The target is a eukaryotic ACB domain-containing protein.

Target sequence: MTFEASAEQVKNLKTSPSNDELLELYALYKQGTVGDNTTAKPGMLDIKGKAKWSAWDGKKGIAQEKAKEEYVAFVTSLVTKYGLKA

Starting minibinder: SLNFSAAELKRLMRIYEGIFRYYERVIARTEERVKANLGKNPAAVAADKKLKLEIFAFLAGLADEYERFEKRYKELQ

Folding the sequences together gives this model.
């Protein structure tokens, strides 16, 4: 399964992932496509932005290719958990 | 209630800012523990990642309240 195909599969899950799972998907996607987070922390009141920033920052040091592999594996687990639309 | 005076709203906003600063430090310490336990204690890592998410959810509720206080404070000026 390619990284791009896995990203498309996420859109076709029967059930929306939990907030925790959405943050993990986001973090691996950013680490795979951009690499290490070098952006400034969001402002005090941007709590959702801080959660996303923190999740991505937690992947720092993982090589882009490895992060893409982890993304594919994680999406595969979500497909097993939730199933795909017909 | 939204019947607070401007002075009361400003005091509430300062209290909330203190809460935000406190939990920012808690999150930082949690992140340090995750780094220390990575590859060593997966259960501790998972627990700390969950704790961080719970803190962010709690703070999001407070941020919504803070925005309402701020809006009302500006209306009273």

All structures and binding effects described here are computed predictions, not experimental measurements.

The first step, E31N + E67R, increases predicted affinity. On the binder's first helix, N31 hydrogen-bonds to the backbone of target S54, the residue E31 also bonded to. On the second helix, R67 rests against target L45, where E67 had no stable partner. Binder A63 also gains contact with target I47, while L53 loses target L23. The added packing may help, though neither mutation can be credited alone. Both carry forward as the current lead.

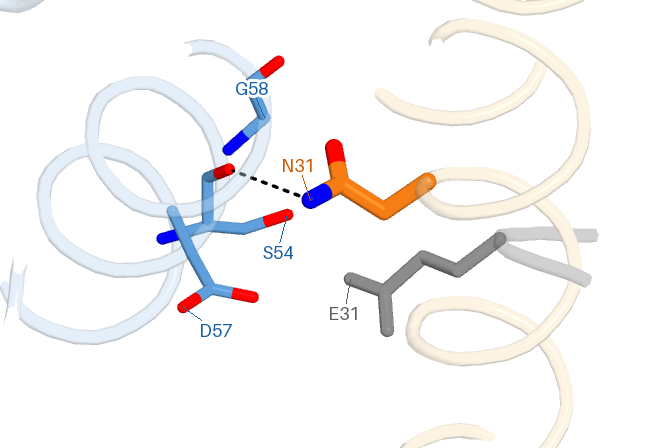
E31N near target S54, D57 and G58, with the old side chain in gray, the new one in orange and target residues in blue. In every panel, a dashed line is a polar contact in that particular model; some don't hold up in repeat predictions, and the text doesn't count them.

L59I + Y66I is strongly disfavored by the calculation. In the current lead, these second-helix residues cover a hydrophobic patch, L59 against target I47 and Y66 against target M44 and L45. The variant has no reliable bound structure. Isoleucine is still hydrophobic, but it branches close to the backbone and may lack the shape or reach this patch needs.

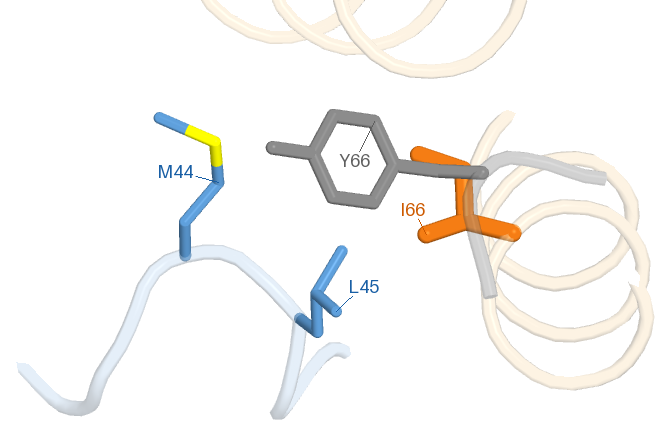
Y66I beside target M44 and L45.

With N31Y + K49R, predicted affinity decreases. Binder Y31 leans on target D57 and gives up the hydrogen bond to S54. On the second helix, R49 remains near the like-charged target K59 but lacks the salt bridge K49 made with target E24. Binder A63 and Y66 also lose target I47 and M44, respectively, so the cost may be spread across the interface.

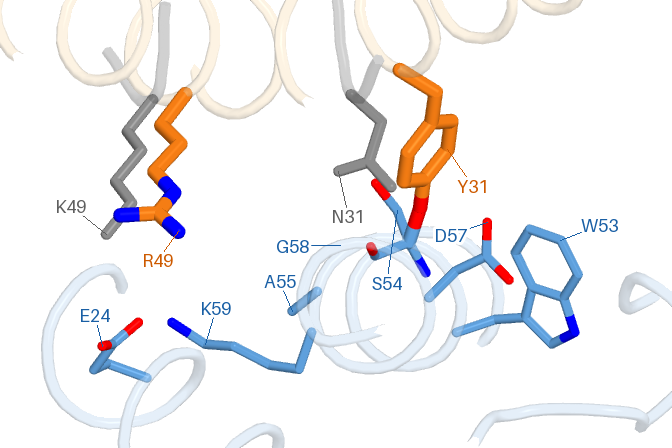
N31Y + K49R among target E24, S54, D57 and K59.

K52H + F56H is expected to reduce affinity greatly. F56, midway along the binder's second helix, nestles among target I47, K50, A51 and S54, whereas the smaller, more polar histidine keeps only I47 and A51. Binder H52 also drops the lysine's hydrogen bond to target S54. A new salt bridge from binder K35 to target D57 apparently cannot compensate.

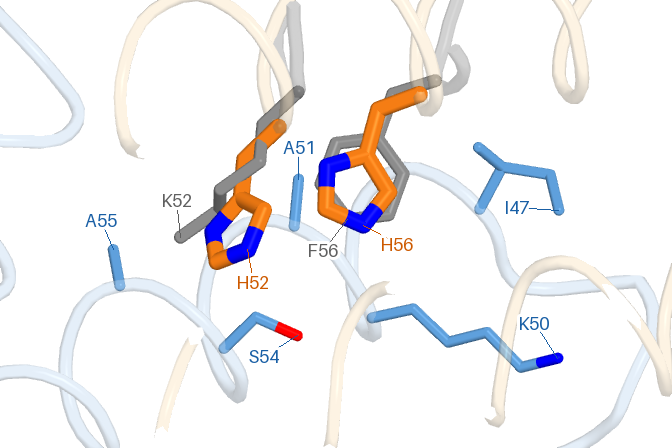
K52H + F56H facing target I47, K50, A51 and S54.

The predicted effect of F20T + L59F is negative. On the first helix, binder F20 spans target M44 and L45, but threonine reaches only M44. Binder F59 lies against target K50 instead of I47. Further losses include binder E17's contact with target M44 and K49's salt bridge to target E24. Adding a ring at one position does not seem to replace the ring removed at the other.

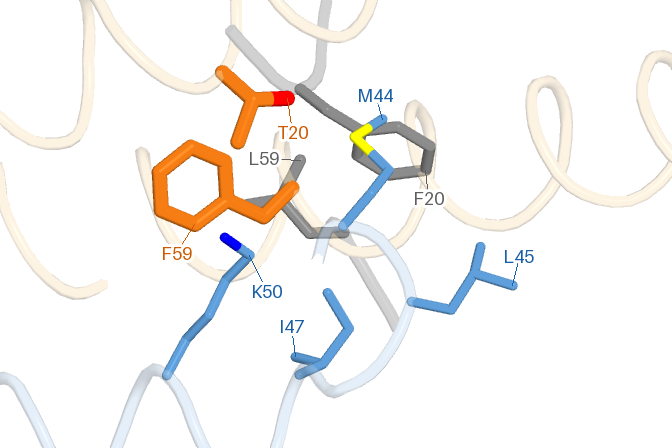
F20T + L59F with target M44, L45, I47 and K50.

K49I + R67W sharply decreases predicted affinity, and the binder can no longer be placed with confidence. Isoleucine removes a likely repulsion from target K59, but also the charge that pairs with target E24. Tryptophan puts a rigid, bulky ring where a flexible arginine lay against target L45. Either change could be responsible.

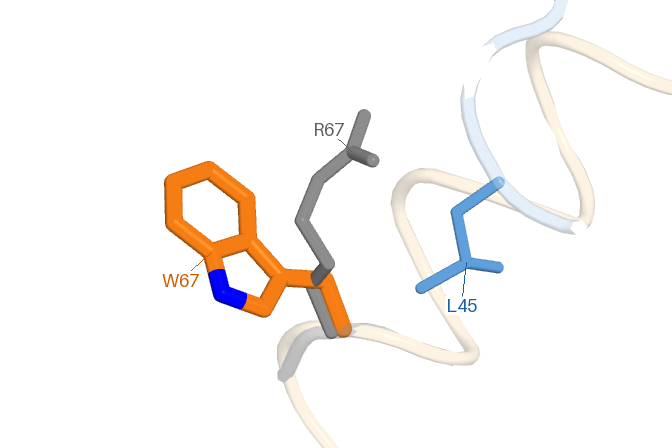
R67W beside target L45, with the variant laid onto the current lead's pose.

The calculation heavily disfavors F56I + A63L. No dependable complex emerges, so any explanation rests on the old contacts. Isoleucine probably cannot fill the space that binder F56 occupies among target I47, K50, A51 and S54, and leucine may crowd the spot where the small A63 meets target I47.

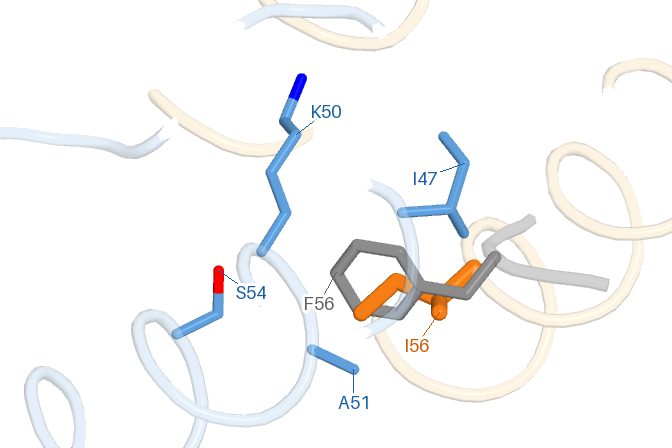
F56I against target I47, K50, A51 and S54.

N31D + G61P leaves predicted affinity about the same. Binder D31 loses the hydrogen bond to target S54, and K49 loses its salt bridge to target E24. Position 61 has no lasting target contact before or after, although proline usually strains a helix. The contacts do not explain this tolerance, and the current lead stays.

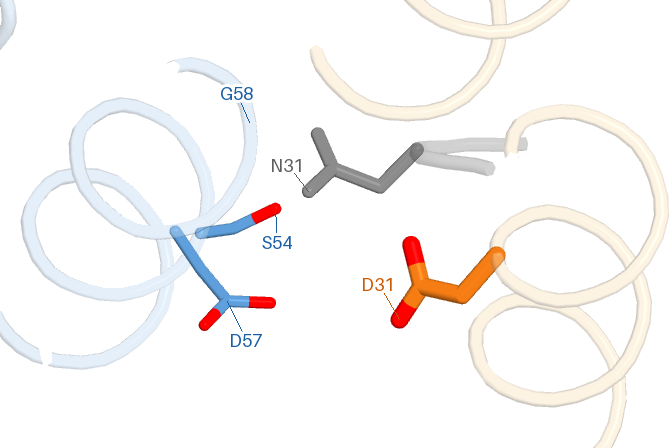
N31D near target S54, D57 and G58.

The next step, E24D + K52L, is expected to enhance affinity. Shortening the acid at position 24 of the binder's first helix switches its salt bridge from target K41 to K50. Binder L52 only grazes target S54, to which lysine hydrogen-bonded, but target D57 gains a hydrogen bond from binder N31 and a salt bridge from K35. The first helix may be better seated as a result. Both mutations join the current lead.

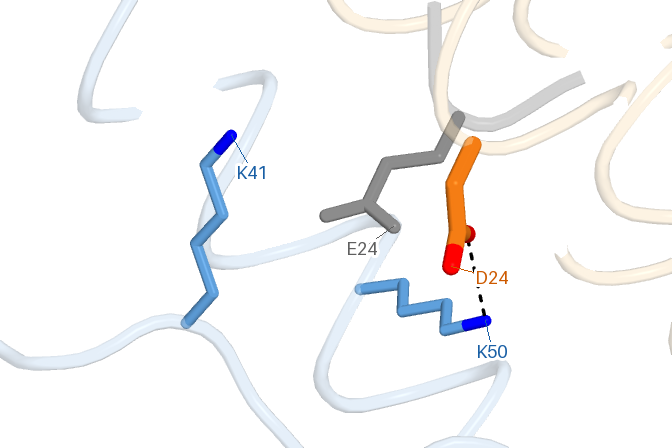
Binder E24D with target K41 and K50.

N31R + K35L has a strongly negative predicted effect. Binder R31 forms a salt bridge with target D57, replacing asparagine's hydrogen bonds to S54 and D57. Binder L35 still touches target G58 but cannot make lysine's salt bridge to D57. The positive charge has in effect moved one helical turn, and the result suggests that its placement matters, or that position 31 dislikes bulk.

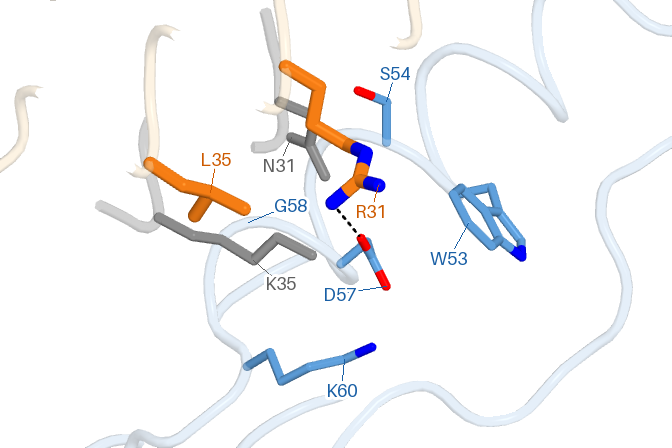
N31R + K35L alongside target S54, D57, G58 and K60.

Predicted affinity is essentially unchanged by N31D + L38A, and neither mutation is kept. Aspartate is close to asparagine in size and here retains a hydrogen bond to target S54, though not to D57. In the binder's loop, L38 only brushed target G58, so trimming it to alanine probably gives up little.

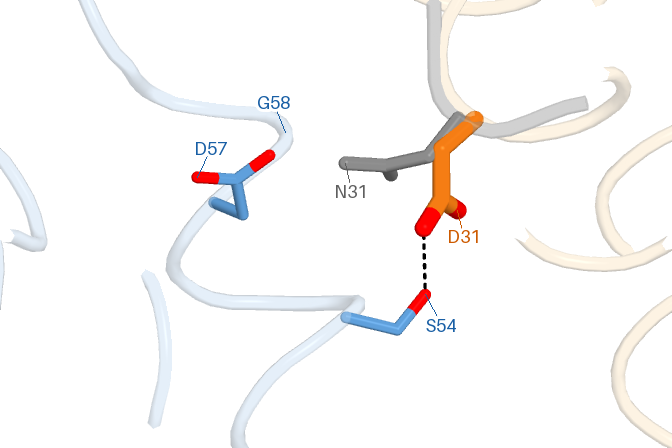
N31D beside target S54, D57 and G58.

I27T + F56I brings a large decrease in predicted affinity. On the binder's first helix, T27 loses what was only a glancing contact with target S54. Binder I56 holds on to target I47 and A51 but misses K50 and S54, and N31 loses its hydrogen bonds to target S54 and D57. The missing ring is the likelier cause, though this step does not isolate it.

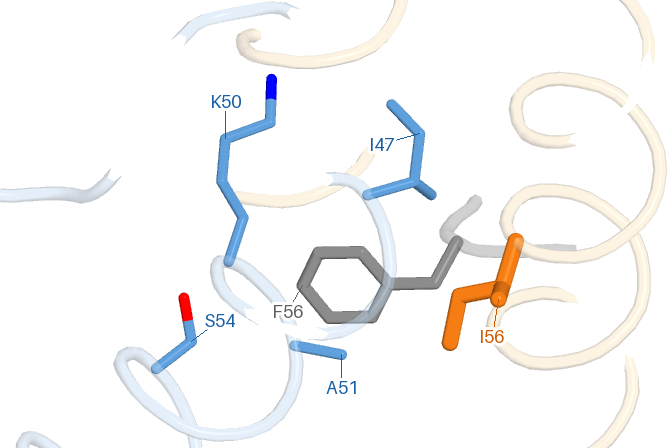
F56I among target I47, K50, A51 and S54.

F56I + R67L is also strongly disfavored by the calculation. This time binder I56 touches target K50 and A51 and misses I47 and S54, again covering only part of the phenylalanine's site. Binder L67 preserves the packing against target L45, but its side chain cannot donate the hydrogen bond that R67 makes to that residue's backbone in the current lead.

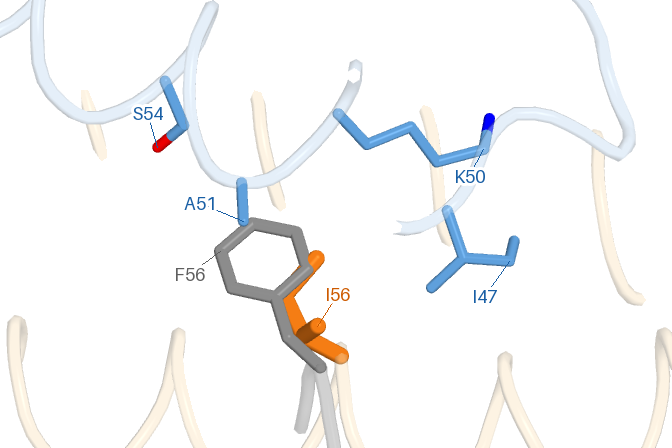
F56I with target I47, K50, A51 and S54 around it.

With F20K + L52F, predicted affinity falls steeply, and the binding mode becomes uncertain. Lysine puts a charge where binder F20 covered target M44 and L45, a poor match for those nonpolar side chains. Phenylalanine at position 52 adds bulk where leucine hardly met target S54, which could also contribute.

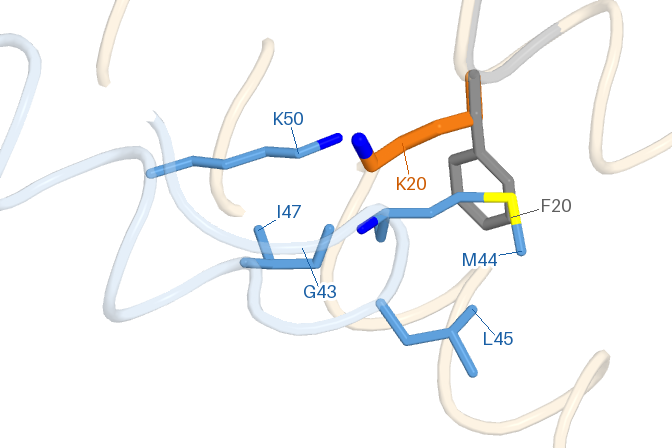
F20K near target M44, L45 and I47, with the variant superimposed on the current lead's pose.

F20P + L53G is expected to reduce affinity severely and yields no trustworthy complex. The mutations remove the binder's ring against target M44 and L45 and its leucine against target D20. Proline and glycine also tend to destabilize helices, so with one in each helix the fold itself may suffer.

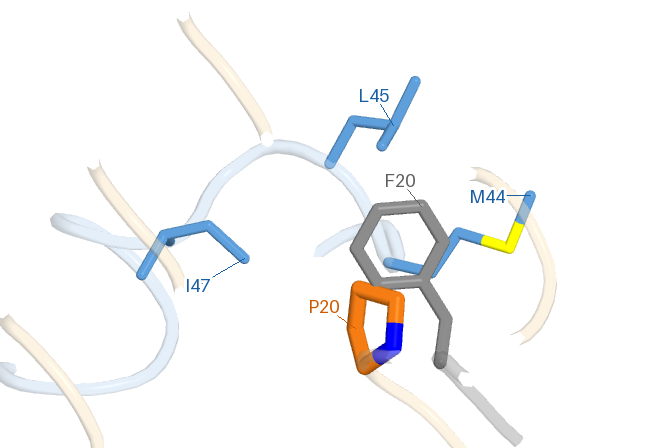
F20P facing target M44, L45 and I47.

For K35R + A60E, the predicted effect is positive. Binder R35 keeps the salt bridge to target D57, adds a hydrogen bond to its backbone, and lies along G58 and K60. On the second helix, E60 maintains alanine's contact with target I47 and reaches K48 for a new salt bridge. Binder N31 loses its bond to target D57, while E32 no longer sits near that like charge. Better charge pairing at either site could explain the gain, and both mutations enter the current lead.

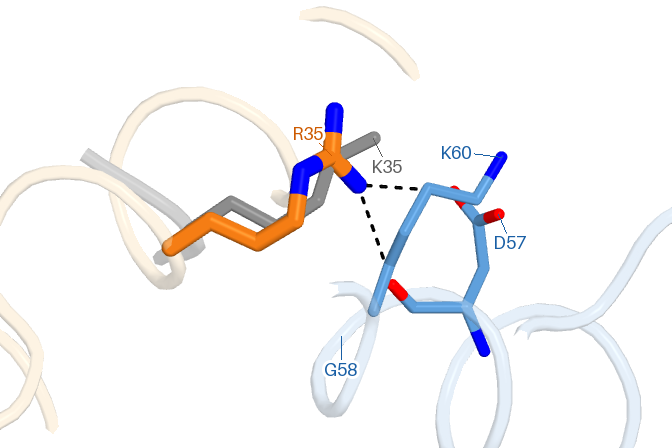
K35R alongside target D57, G58 and K60.

The calculation strongly disfavors F56E + A63F and finds no convincing bound arrangement. Glutamate places a charge where the binder's ring met target I47, K50, A51 and S54, and burying it is probably costly even with a lysine nearby. Phenylalanine at position 63, like leucine earlier, may be too large to fit against target I47.

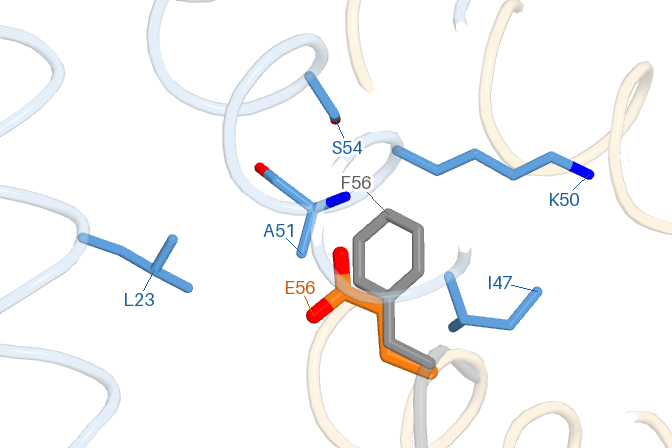
F56E among target L23, I47, K50, A51 and S54, with the variant laid onto the current lead's pose.

L53N + F56I decreases predicted affinity by a wide margin. Binder N53 only skims target N19 and D20, where leucine sat against D20, and I56 retains just target A51. Binder R35 also loses its salt bridge to target D57 and its contact with K60, suggesting that poor packing in the center can disturb the edge.

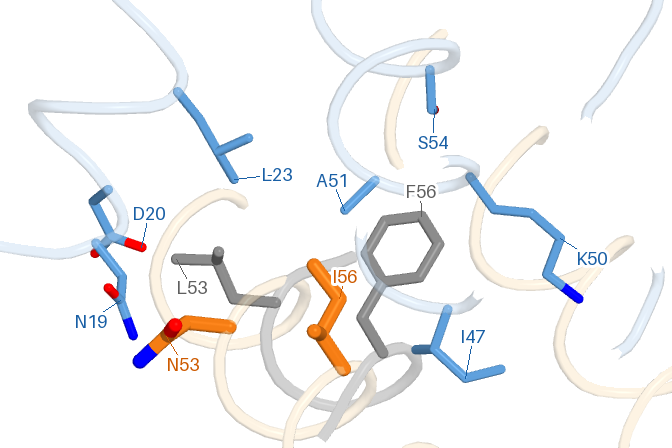
L53N + F56I with target N19, D20, I47, K50, A51 and S54.

L38F + L59A is expected to reduce affinity, so the current lead stands. Both positions keep their partners, target I62 for binder 38 and target I47 for binder 59, although N31 no longer packs against target S54. The contacts explain little here, but alanine presumably covers less of I47 than leucine does.

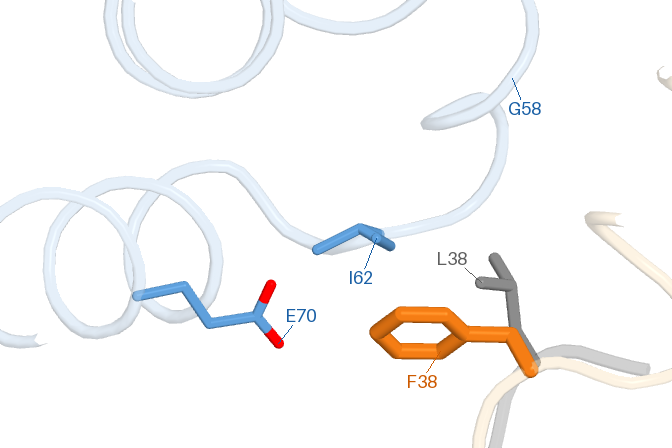
L38F near target G58, I62 and E70.

The best design overall carries E24D + E31N + K35R + K52L + A60E + E67R. Its interface is modelled with confidence, and the calculation favors it greatly over the start.

Final sequence: SLNFSAAELKRLMRIYEGIFRYYDRVIARTNERVRANLGKNPAAVAADKKLLLEIFAFLEGLADEYRRFEKRYKELQ

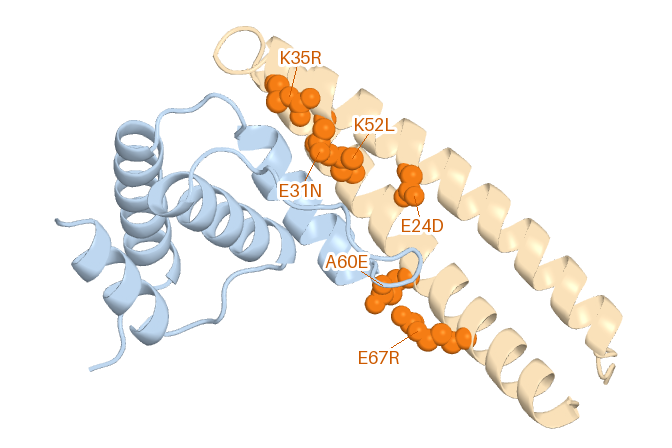
The final complex, with the target in pale blue, the binder in pale orange and side chains that differ from the start as orange spheres.

The predictions favor a binder with a hydrophobic center built around F56, whose ring spans target I47, K50, A51 and S54. Every variant that replaces it fares far worse, although each carries a second mutation. Nearby, they favor aromatic F20 and Y66 over target M44 and L45, with L59 and a small A63 against target I47. Binder R67 adds both packing and a backbone hydrogen bond at target L45.

Around that center, the predictions favor complementary charges: binder D24 for target K50, E60 for target K48 and R35 for target D57. Position 31 suits a short polar side chain facing target S54, with asparagine and aspartate about equal. The changes to avoid, judging from paired mutations, are removing the rings at binder positions 20, 56 and 66, adding bulk at 31 or 63, replacing the leucines at 53 and 59, and putting nonpolar residues at 35, 49 or 67.